Side-chain replacements in a minibinder against shikimate kinase

The binder covers a mixed surface of shikimate kinase: glycine-rich loops flanked by charged residues, a helical patch with exposed hydrophobic side chains, and a long loop rich in leucine, valine and proline. Every statement about binding here is deduced from computed structures, and nothing has been measured.

Target sequence: MAHPAVILVGPPGAGKSSVGEVLAARLGVGFRDTDADIVASVGKPIADIFVDEGEPHFRALEAAAVRAAVAEHAGVLALGGGAVMRAETEELLSGLPVVFLDVELHDAVKRVGLDAPRPLLVGNPRARWRELMEQRRPVYTRVARAVVSTAGLTPDQVADAVLDALELSKS

Starting binder, 84 residues: MKSWDEMTVKELAEELLRLYNEGKIPPRQFLNYMIKKIKAEKVETLENNPKKKEYLFTTKKGERYVLELGVDDSDAWITLAKLN

Modelled complex:
């Protein structure tokens, strides 16, 4: 049965959307993002969902969105950074063409805008990113058919590496 | 064991961040408690877009705090900065 041709996983700042759009264009298929699916389903931005309902509620919506997208979408699919941490999602991805887009801290924090100086009293986004990556890297690696480093590469170059890693090519 | 009334702004924010990270309170409760603790005379929305909520609190004494909830790639961060 149909399943996504490519599934992208990785932490915040890995470039899953930009790389995913390039991949989809090259493969002549659609690009789907589970975060966009959640927004469409709930009718409000993810930041509003987090503020109004909290993270546990969002994670339940996320799990449902991933199940639906994996079952329905034949193109390129990007998952949210924390999606793979749920056991049901990890099981669902088994045997699928998952690629972990690996990114270094300084590139990731720059892309998400966490590198701006500010006299923080509470909260440490860079330390939080490191903590998330430390917890998640074993899971990203375990679910992935291939790991592609984004270090020093443009989205086009990362897309080339993904296609090579999955042995996919466009004539 | 300090009561929340006895905590400084920083101490309460740290405790609330811990509770948020443990899934015990939503960001709205964090925001509401910080508004109350800071006793802001003026609250301004600096940013309100799909990935970021940012609020500036100004007290009668002119203290200025910025509370940020950032969301990227379905992950969220909460920070509190004191500008002066």
């Amino acid at each position: 049965m149909a399943h996504p041709a490519v599934i992208l996983v990785g932490p915040p700042g890995a470039g899953k959307s930009s790389v995913g759009e390039v991949l989809a264009a090259r493969l002549g298929v659609g690009f789907r993002d589970t975060d966009a699916d959640i927004v469409a389903s709930v009718g409000k931005p993810i930041a509003d969902i987090f503020v109004d309902e909290g993270e546990p509620h969002f994670r339940a919506l996320e799990a449902a969105a991933v199940r639906a997208a994996v079952a329905e979408h034949a193109g390129v699919l990007a998952l949210g950074g924390g999606a793979v941490m749920r056991a049901e999602t990890e099981e669902l991805l088994s045997g699928l063409p998952v690629v972990f887009l690996d990114v270094e801290l300084h590139d990731a924090v720059k892309r998400v805008g966490l590198d701006a100086p500010r006299p923080l009293l509470v909260g440490n986004p860079r330390a939080r990113w490191r903590e998330l990556m430390e917890q998640r890297r074993p899971v990203y690696t375990r679910v992935a058919r291939a790991v592609v480093s984004t270090a020093g590469l443009t989205p086009d170059q990362v897309a080339d590496a993904v296609l090579d890693a999955l042995e996919l090519s466009k004539s | 064991m300090k009561s929340w009334d006895e905590m400084t702004v920083k101490e309460l924010a740290e405790e609330l961040l811990r509770l948020y990270n443990e899934g015990k309170i939503p960001p709205r409760q964090f925001l509401n408690y910080m508004i109350k603790k800071i006793k802001a005379e003026k609250v301004e929305t600096l940013e309100n877009n799909p990935k970021k909520k940012e609020y500036l609190f100004t007290t009668k004494k002119g203290e200025r705090y910025v509370l940020e909830l950032g969301v990227d790639d379905s992950d969220a961060w909460i920070t509190l900065a004191k500008l002066n």

At the start, binder strand 4 runs alongside target loop residues R118 to G123, and binder helix 1 leans on target L121 and V122. The binder turn from D73 to D75 reaches toward target K16, R59 and R136, while binder helix 2 and strand 3 meet target F50 and V51. Each round modifies the template, meaning the best design so far, and is compared with it.

1. What happens with R28M in binder helix 2 together with W77Q in strand 4? Prediction: Computed binding goes down. In the template, binder R28 forms a salt bridge with target D52 and a backbone hydrogen bond with target V51, while binder W77 lies against target P12, L114, P125 and R128. The variant cannot be placed reliably, so its contacts are unknown. Losing the charge, the large ring or both could be responsible.

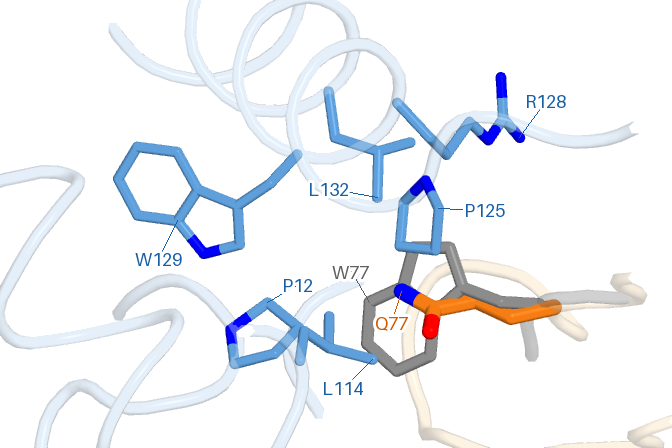
W77Q, with the variant laid onto the template's pose, shows the old side chain in gray, the new one in orange and target residues including P12, L114, P125 and R128 in blue. Each close-up shows one of several predicted models, with close polar atoms joined by dashes; a bond that most other predictions lack is treated as absent in the text.

2. How does K10F in binder helix 1 fare? Prediction: It underperforms in silico. Binder K10 rests against target L121, and although phenylalanine might seem a natural partner for leucine, the variant has no dependable binding arrangement. A rigid ring may suit this spot less well than a flexible, polar side chain.

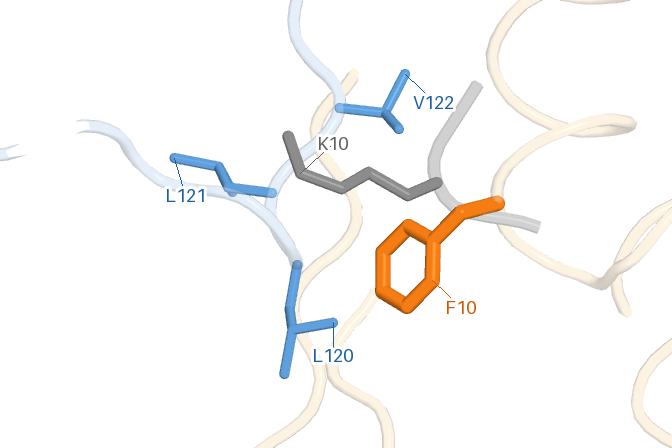
K10F is shown with target L120, L121 and V122.

3. What does P50D, in a binder loop, do? Prediction: Predicted binding is essentially unchanged, and the template keeps proline. Both proline and aspartate touch target P45, which suggests that this contact does not depend on the binder's proline ring.

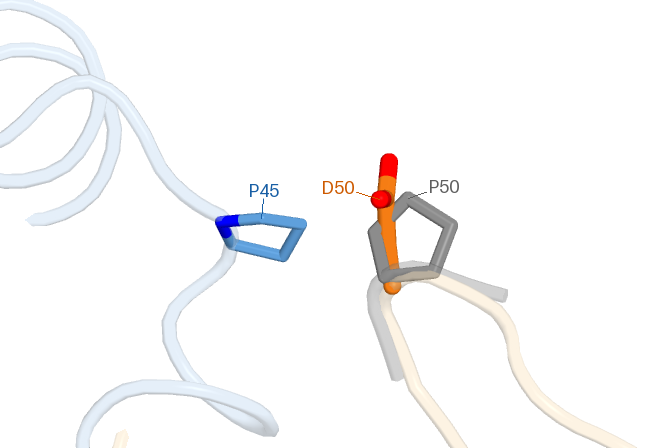
P50D is shown beside target P45.

4. What follows from I78E in binder strand 4? Prediction: The replacement is expected to reduce affinity. Binder I78 only grazes target V122 and G123, and the glutamate variant yields no trustworthy complex, so direct contacts explain little. Isoleucine favors strands, and exchanging it for a charged residue may unsettle the strand that lines the target loop.

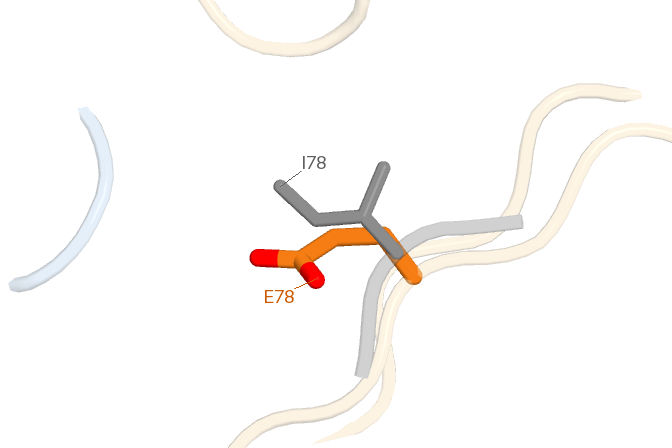
I78E is shown with no target residue close enough to be drawn.

5. How does S74G, in the binder turn before strand 4, compare? Prediction: It comes out ahead and becomes the template. Binder S74 touches target F58 and hydrogen bonds to target E62 and G81. Glycine gives these up but keeps the backbone hydrogen bonds to target D35 and R59. Elsewhere, target R118 gains a contact with binder V66 and loses its salt bridge with binder E68. The contacts alone do not explain the gain, but glycine's backbone freedom may let the turn sit with less strain.

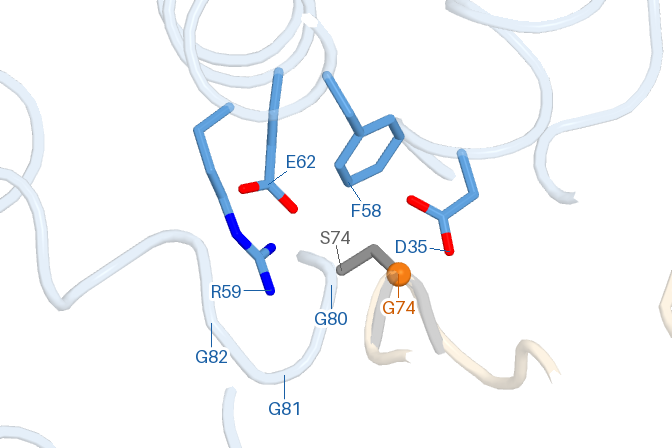
S74G is shown among target residues including D35, F58, R59, E62 and G81.

6. What is the effect of A13Y in binder helix 1? Prediction: Predicted binding is reduced. Tyrosine keeps alanine's contact with target V122 and extends to target G123, and binder K10 now reaches V122 too. These added contacts do not account for the decline, though the bulky ring may be awkward to fit between helix and target loop.

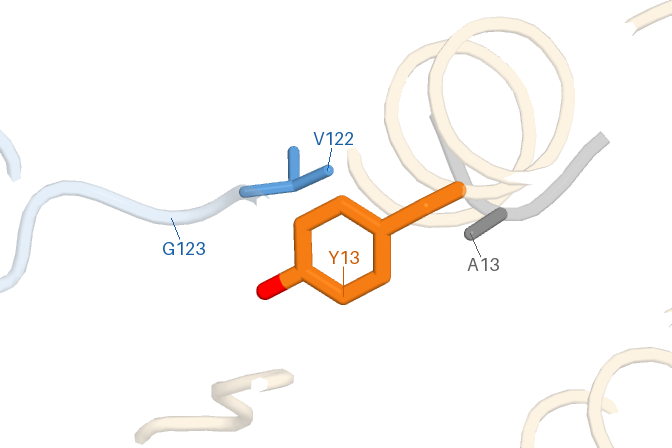
A13Y is shown with target V122 and G123.

7. Where does R28K in binder helix 2 leave the design? Prediction: It comes out about level, and arginine stays. Lysine still touches target V51 but lacks the backbone hydrogen bond to it and the salt bridge with target D52. Binder V66 also parts from target R118. The salt bridge therefore appears dispensable in this template, at least when a long, positive side chain remains.

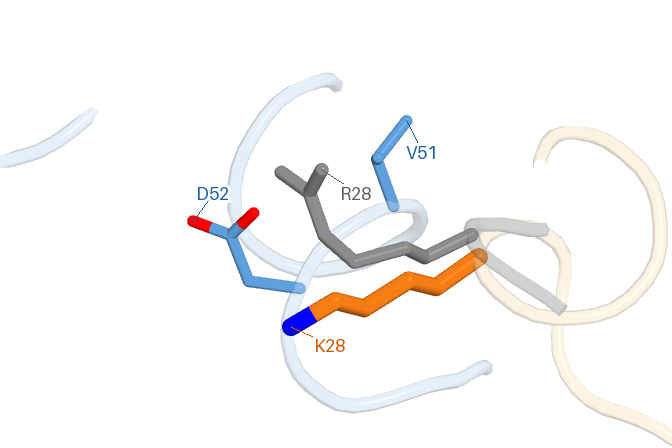
R28K is shown with target V51 and D52.

8. What results from V66Y in binder strand 3 combined with I78T in strand 4? Prediction: Computed binding goes down sharply. In the template, binder V66 contacts target R118, and binder I78 lies at the fringe of target V122 and G123. No reliable placement emerges for the variant. Tyrosine may crowd the arginine, and threonine, like glutamate in round 4, makes binder position 78 less hydrophobic, but their effects cannot be separated.

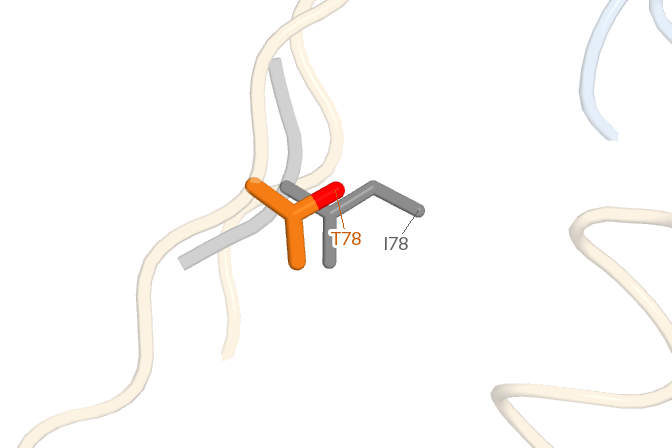
I78T is shown without target residues, as none is near enough to be drawn.

9. How do I35F in binder helix 2 and G74S in the turn perform together? Prediction: The pair comes out behind. Neither residue at binder position 35 makes lasting contact with the target. The restored serine touches target F58 and keeps the backbone hydrogen bond to target R59, but not the one to target D35. This agrees with round 5, although I35F could also cost something within the binder's own fold.

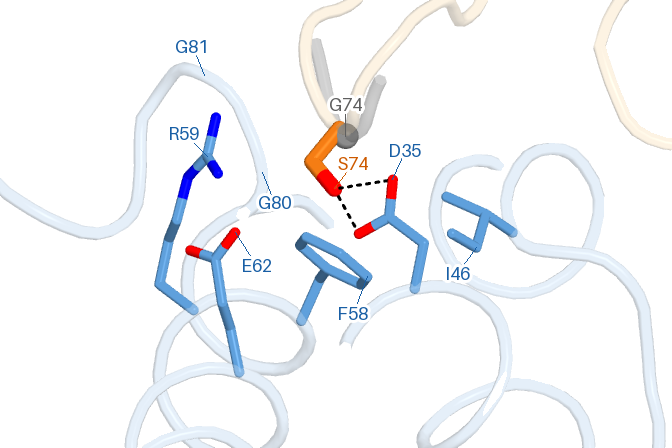
G74S is shown among target residues including D35, F58, R59 and E62.

10. What happens with M1G at the binder's N terminus and Y20F in helix 1? Prediction: Predicted binding is greatly improved, and both replacements enter the template. Binder position 1 has no stable target contact either way. Binder Y20 skims target F50 and E55, whereas F20 skims only E55. Nearby, binder N21 gains a contact and a backbone hydrogen bond with target R128, and binder W77 gains contact with target P125. Binder K53 and V66 lose their packing against target D48 and R118, respectively. Removing the hydroxyl may let helix 1 settle differently, but neither replacement is tested alone.

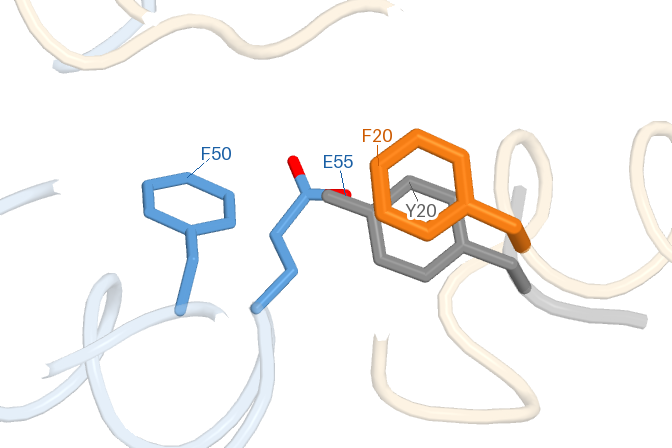
Y20F is shown with target F50 and E55.

11. How does the design respond to N21W in binder helix 1 plus L83Q near the C terminus? Prediction: It underperforms the template in silico. Tryptophan still lies against target R128, but the backbone hydrogen bond made by binder N21 is gone. Glutamine loses the faint contact of binder L83 with target R118. Either loss could contribute.

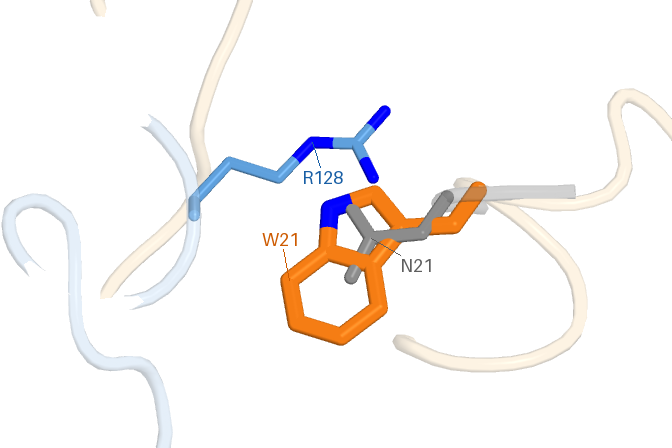
N21W is shown beside target R128.

12. What does G74I do in the binder turn? Prediction: Computed binding holds about steady, and glycine stays. The binder shifts on the target, and isoleucine trades glycine's hydrogen bonds to target D35 and R59 for a largely hydrophobic site formed by target P11, P12, W129, L132, M133 and R136, with a backbone hydrogen bond to R136. Binder F20, P27 and R28 gain interactions with target F50, G54 and V51, respectively, while binder N21 leaves target R128 and binder P50 leaves target P45. Gains and losses seem to cancel.

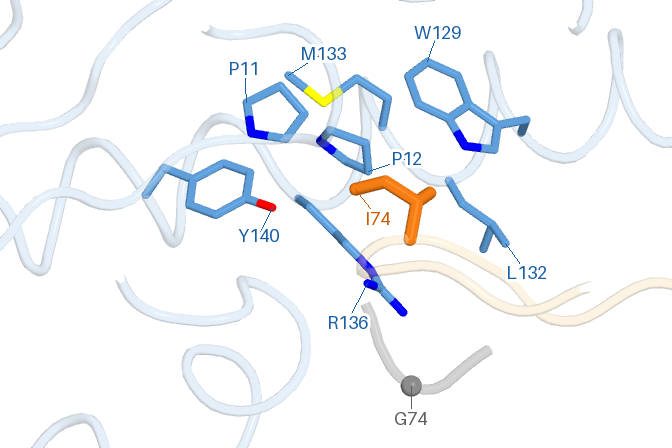
G74I is shown with the old binder laid onto the new pose, among target residues including P12, W129, L132, M133 and R136.

13. What comes of N21Y in binder helix 1 together with D72Y in strand 3? Prediction: The combination is expected to reduce affinity. Binder Y21 touches target R128 without the backbone hydrogen bond, and binder Y72 touches target V112 just as aspartate does. Binder L80 gains contact with target L121, but binder W77 and T79 lose target V112 and G123, respectively. As in round 11, an aromatic residue at binder position 21 accompanies a decline, though neither round isolates it.

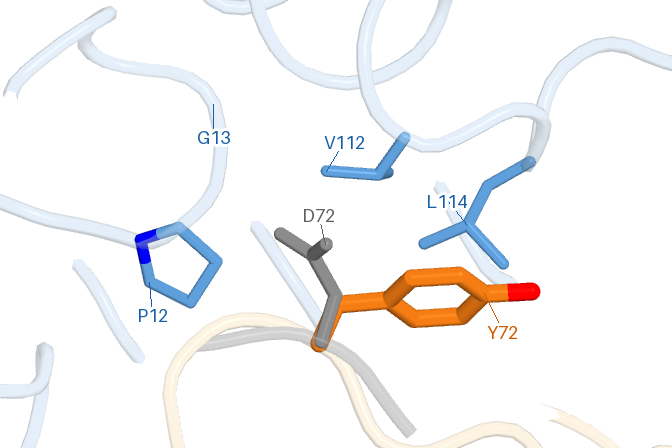
D72Y is shown with target P12, G13, V112 and L114.

14. How does P27F, at the start of binder helix 2, fare? Prediction: Computed binding goes up by a large margin, and the variant becomes the template. Proline rests on target F50 and V51. Phenylalanine keeps the V51 contact and forms a backbone hydrogen bond with F50. Binder F20 now meets target F50, binder P26 meets target E53, and binder R28 bonds to the backbone of target V51. Binder L17 and T79 lose target V122 and G123, respectively, and binder N21 loses its hydrogen bond to target R128. Proline has no backbone NH to donate, so the gain may owe as much to supplying that group as to adding a ring.

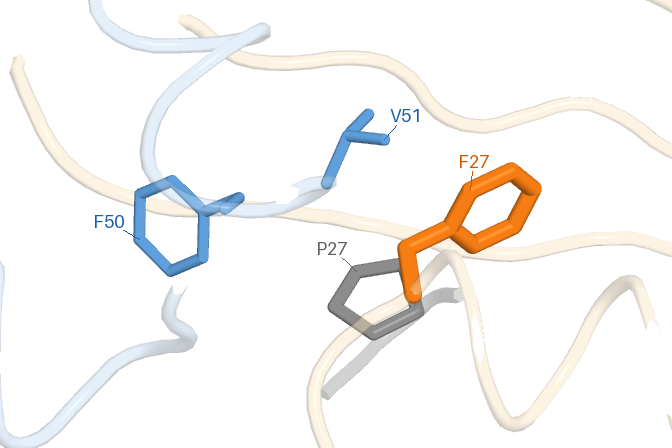
P27F is shown with target F50 and V51.

15. What is the effect of the charge reversal K10E in binder helix 1? Prediction: Expected affinity is about the same, and lysine is retained. Glutamate leans on target L121 as lysine does. Taken with round 2, this suggests that a flexible, polar side chain matters more here than the sign of its charge.

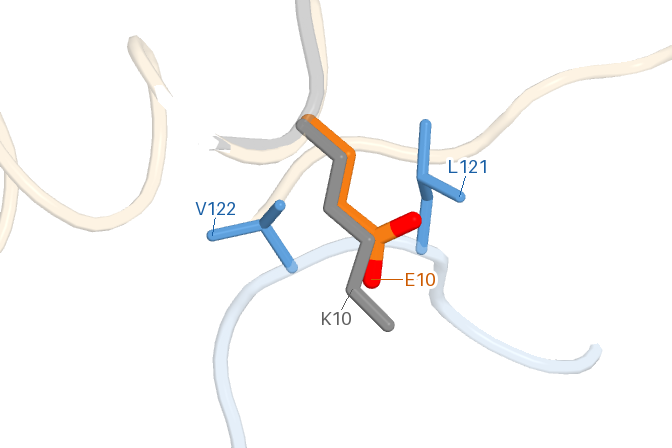
K10E is shown with target L121 and V122.

16. Where does D75E, at the start of binder strand 4, leave the design? Prediction: It roughly ties with the template in silico, so aspartate stays. Both acids form salt bridges with target R59 and R136, touch target P12 and sit near the like charge of target E55. Glutamate loses contact with target L132 and adds a hydrogen bond to the backbone of target G82. With the charge preserved, either length appears to fit.

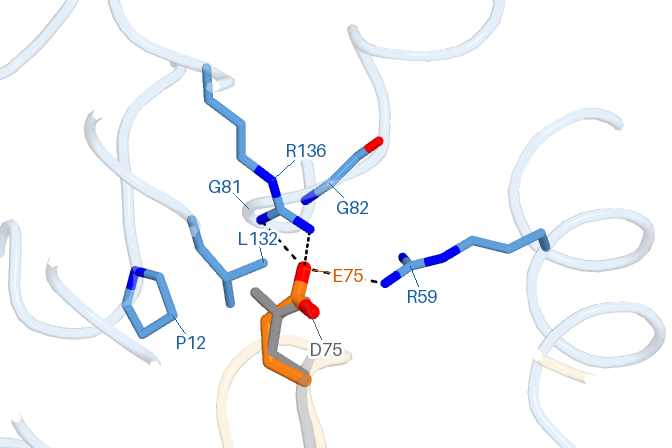
D75E is shown among target residues including P12, R59, G82, L132 and R136.

The best design overall carries M1G, Y20F, P27F and S74G. It comes out far ahead of the start in the prediction, and its interface is modelled with confidence.

Final binder: GKSWDEMTVKELAEELLRLFNEGKIPFRQFLNYMIKKIKAEKVETLENNPKKKEYLFTTKKGERYVLELGVDDGDAWITLAKLN

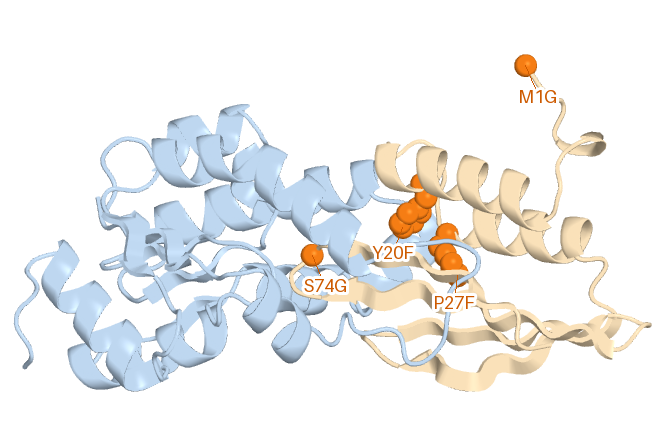
The whole final complex is shown with the target in pale blue, the binder in pale orange and the side chains that differ from the start as orange spheres.

Against this target, the predictions favor an acidic turn at the glycine-rich loops, with binder D73 paired with target K16 and either acid at binder position 75 paired with target R59 and R136. Between them, glycine is preferred to serine at position 74, while isoleucine matches glycine with a shifted pose. At target F50 and V51, they favor phenylalanine over proline at binder position 27, plausibly because it combines a hydrophobic side chain with a free backbone NH. Binder F20, V71 and A76 complete the nonpolar cover of that patch.

Along the long target loop, the favored design pairs the backbone of binder L80 with target L121 and V122, sets the large ring of binder W77 among target P12, L114 and P125, and keeps the hydrophobic binder I78. There is latitude for glutamate at binder position 10, lysine at 28 and aspartate at 50. The predictions argue against aromatic bulk at binder positions 10 and 13 and an acid at 78. Less certainly, because these appear only in pairs, they also argue against large rings at binder positions 21, 66 and 72 and against giving up W77.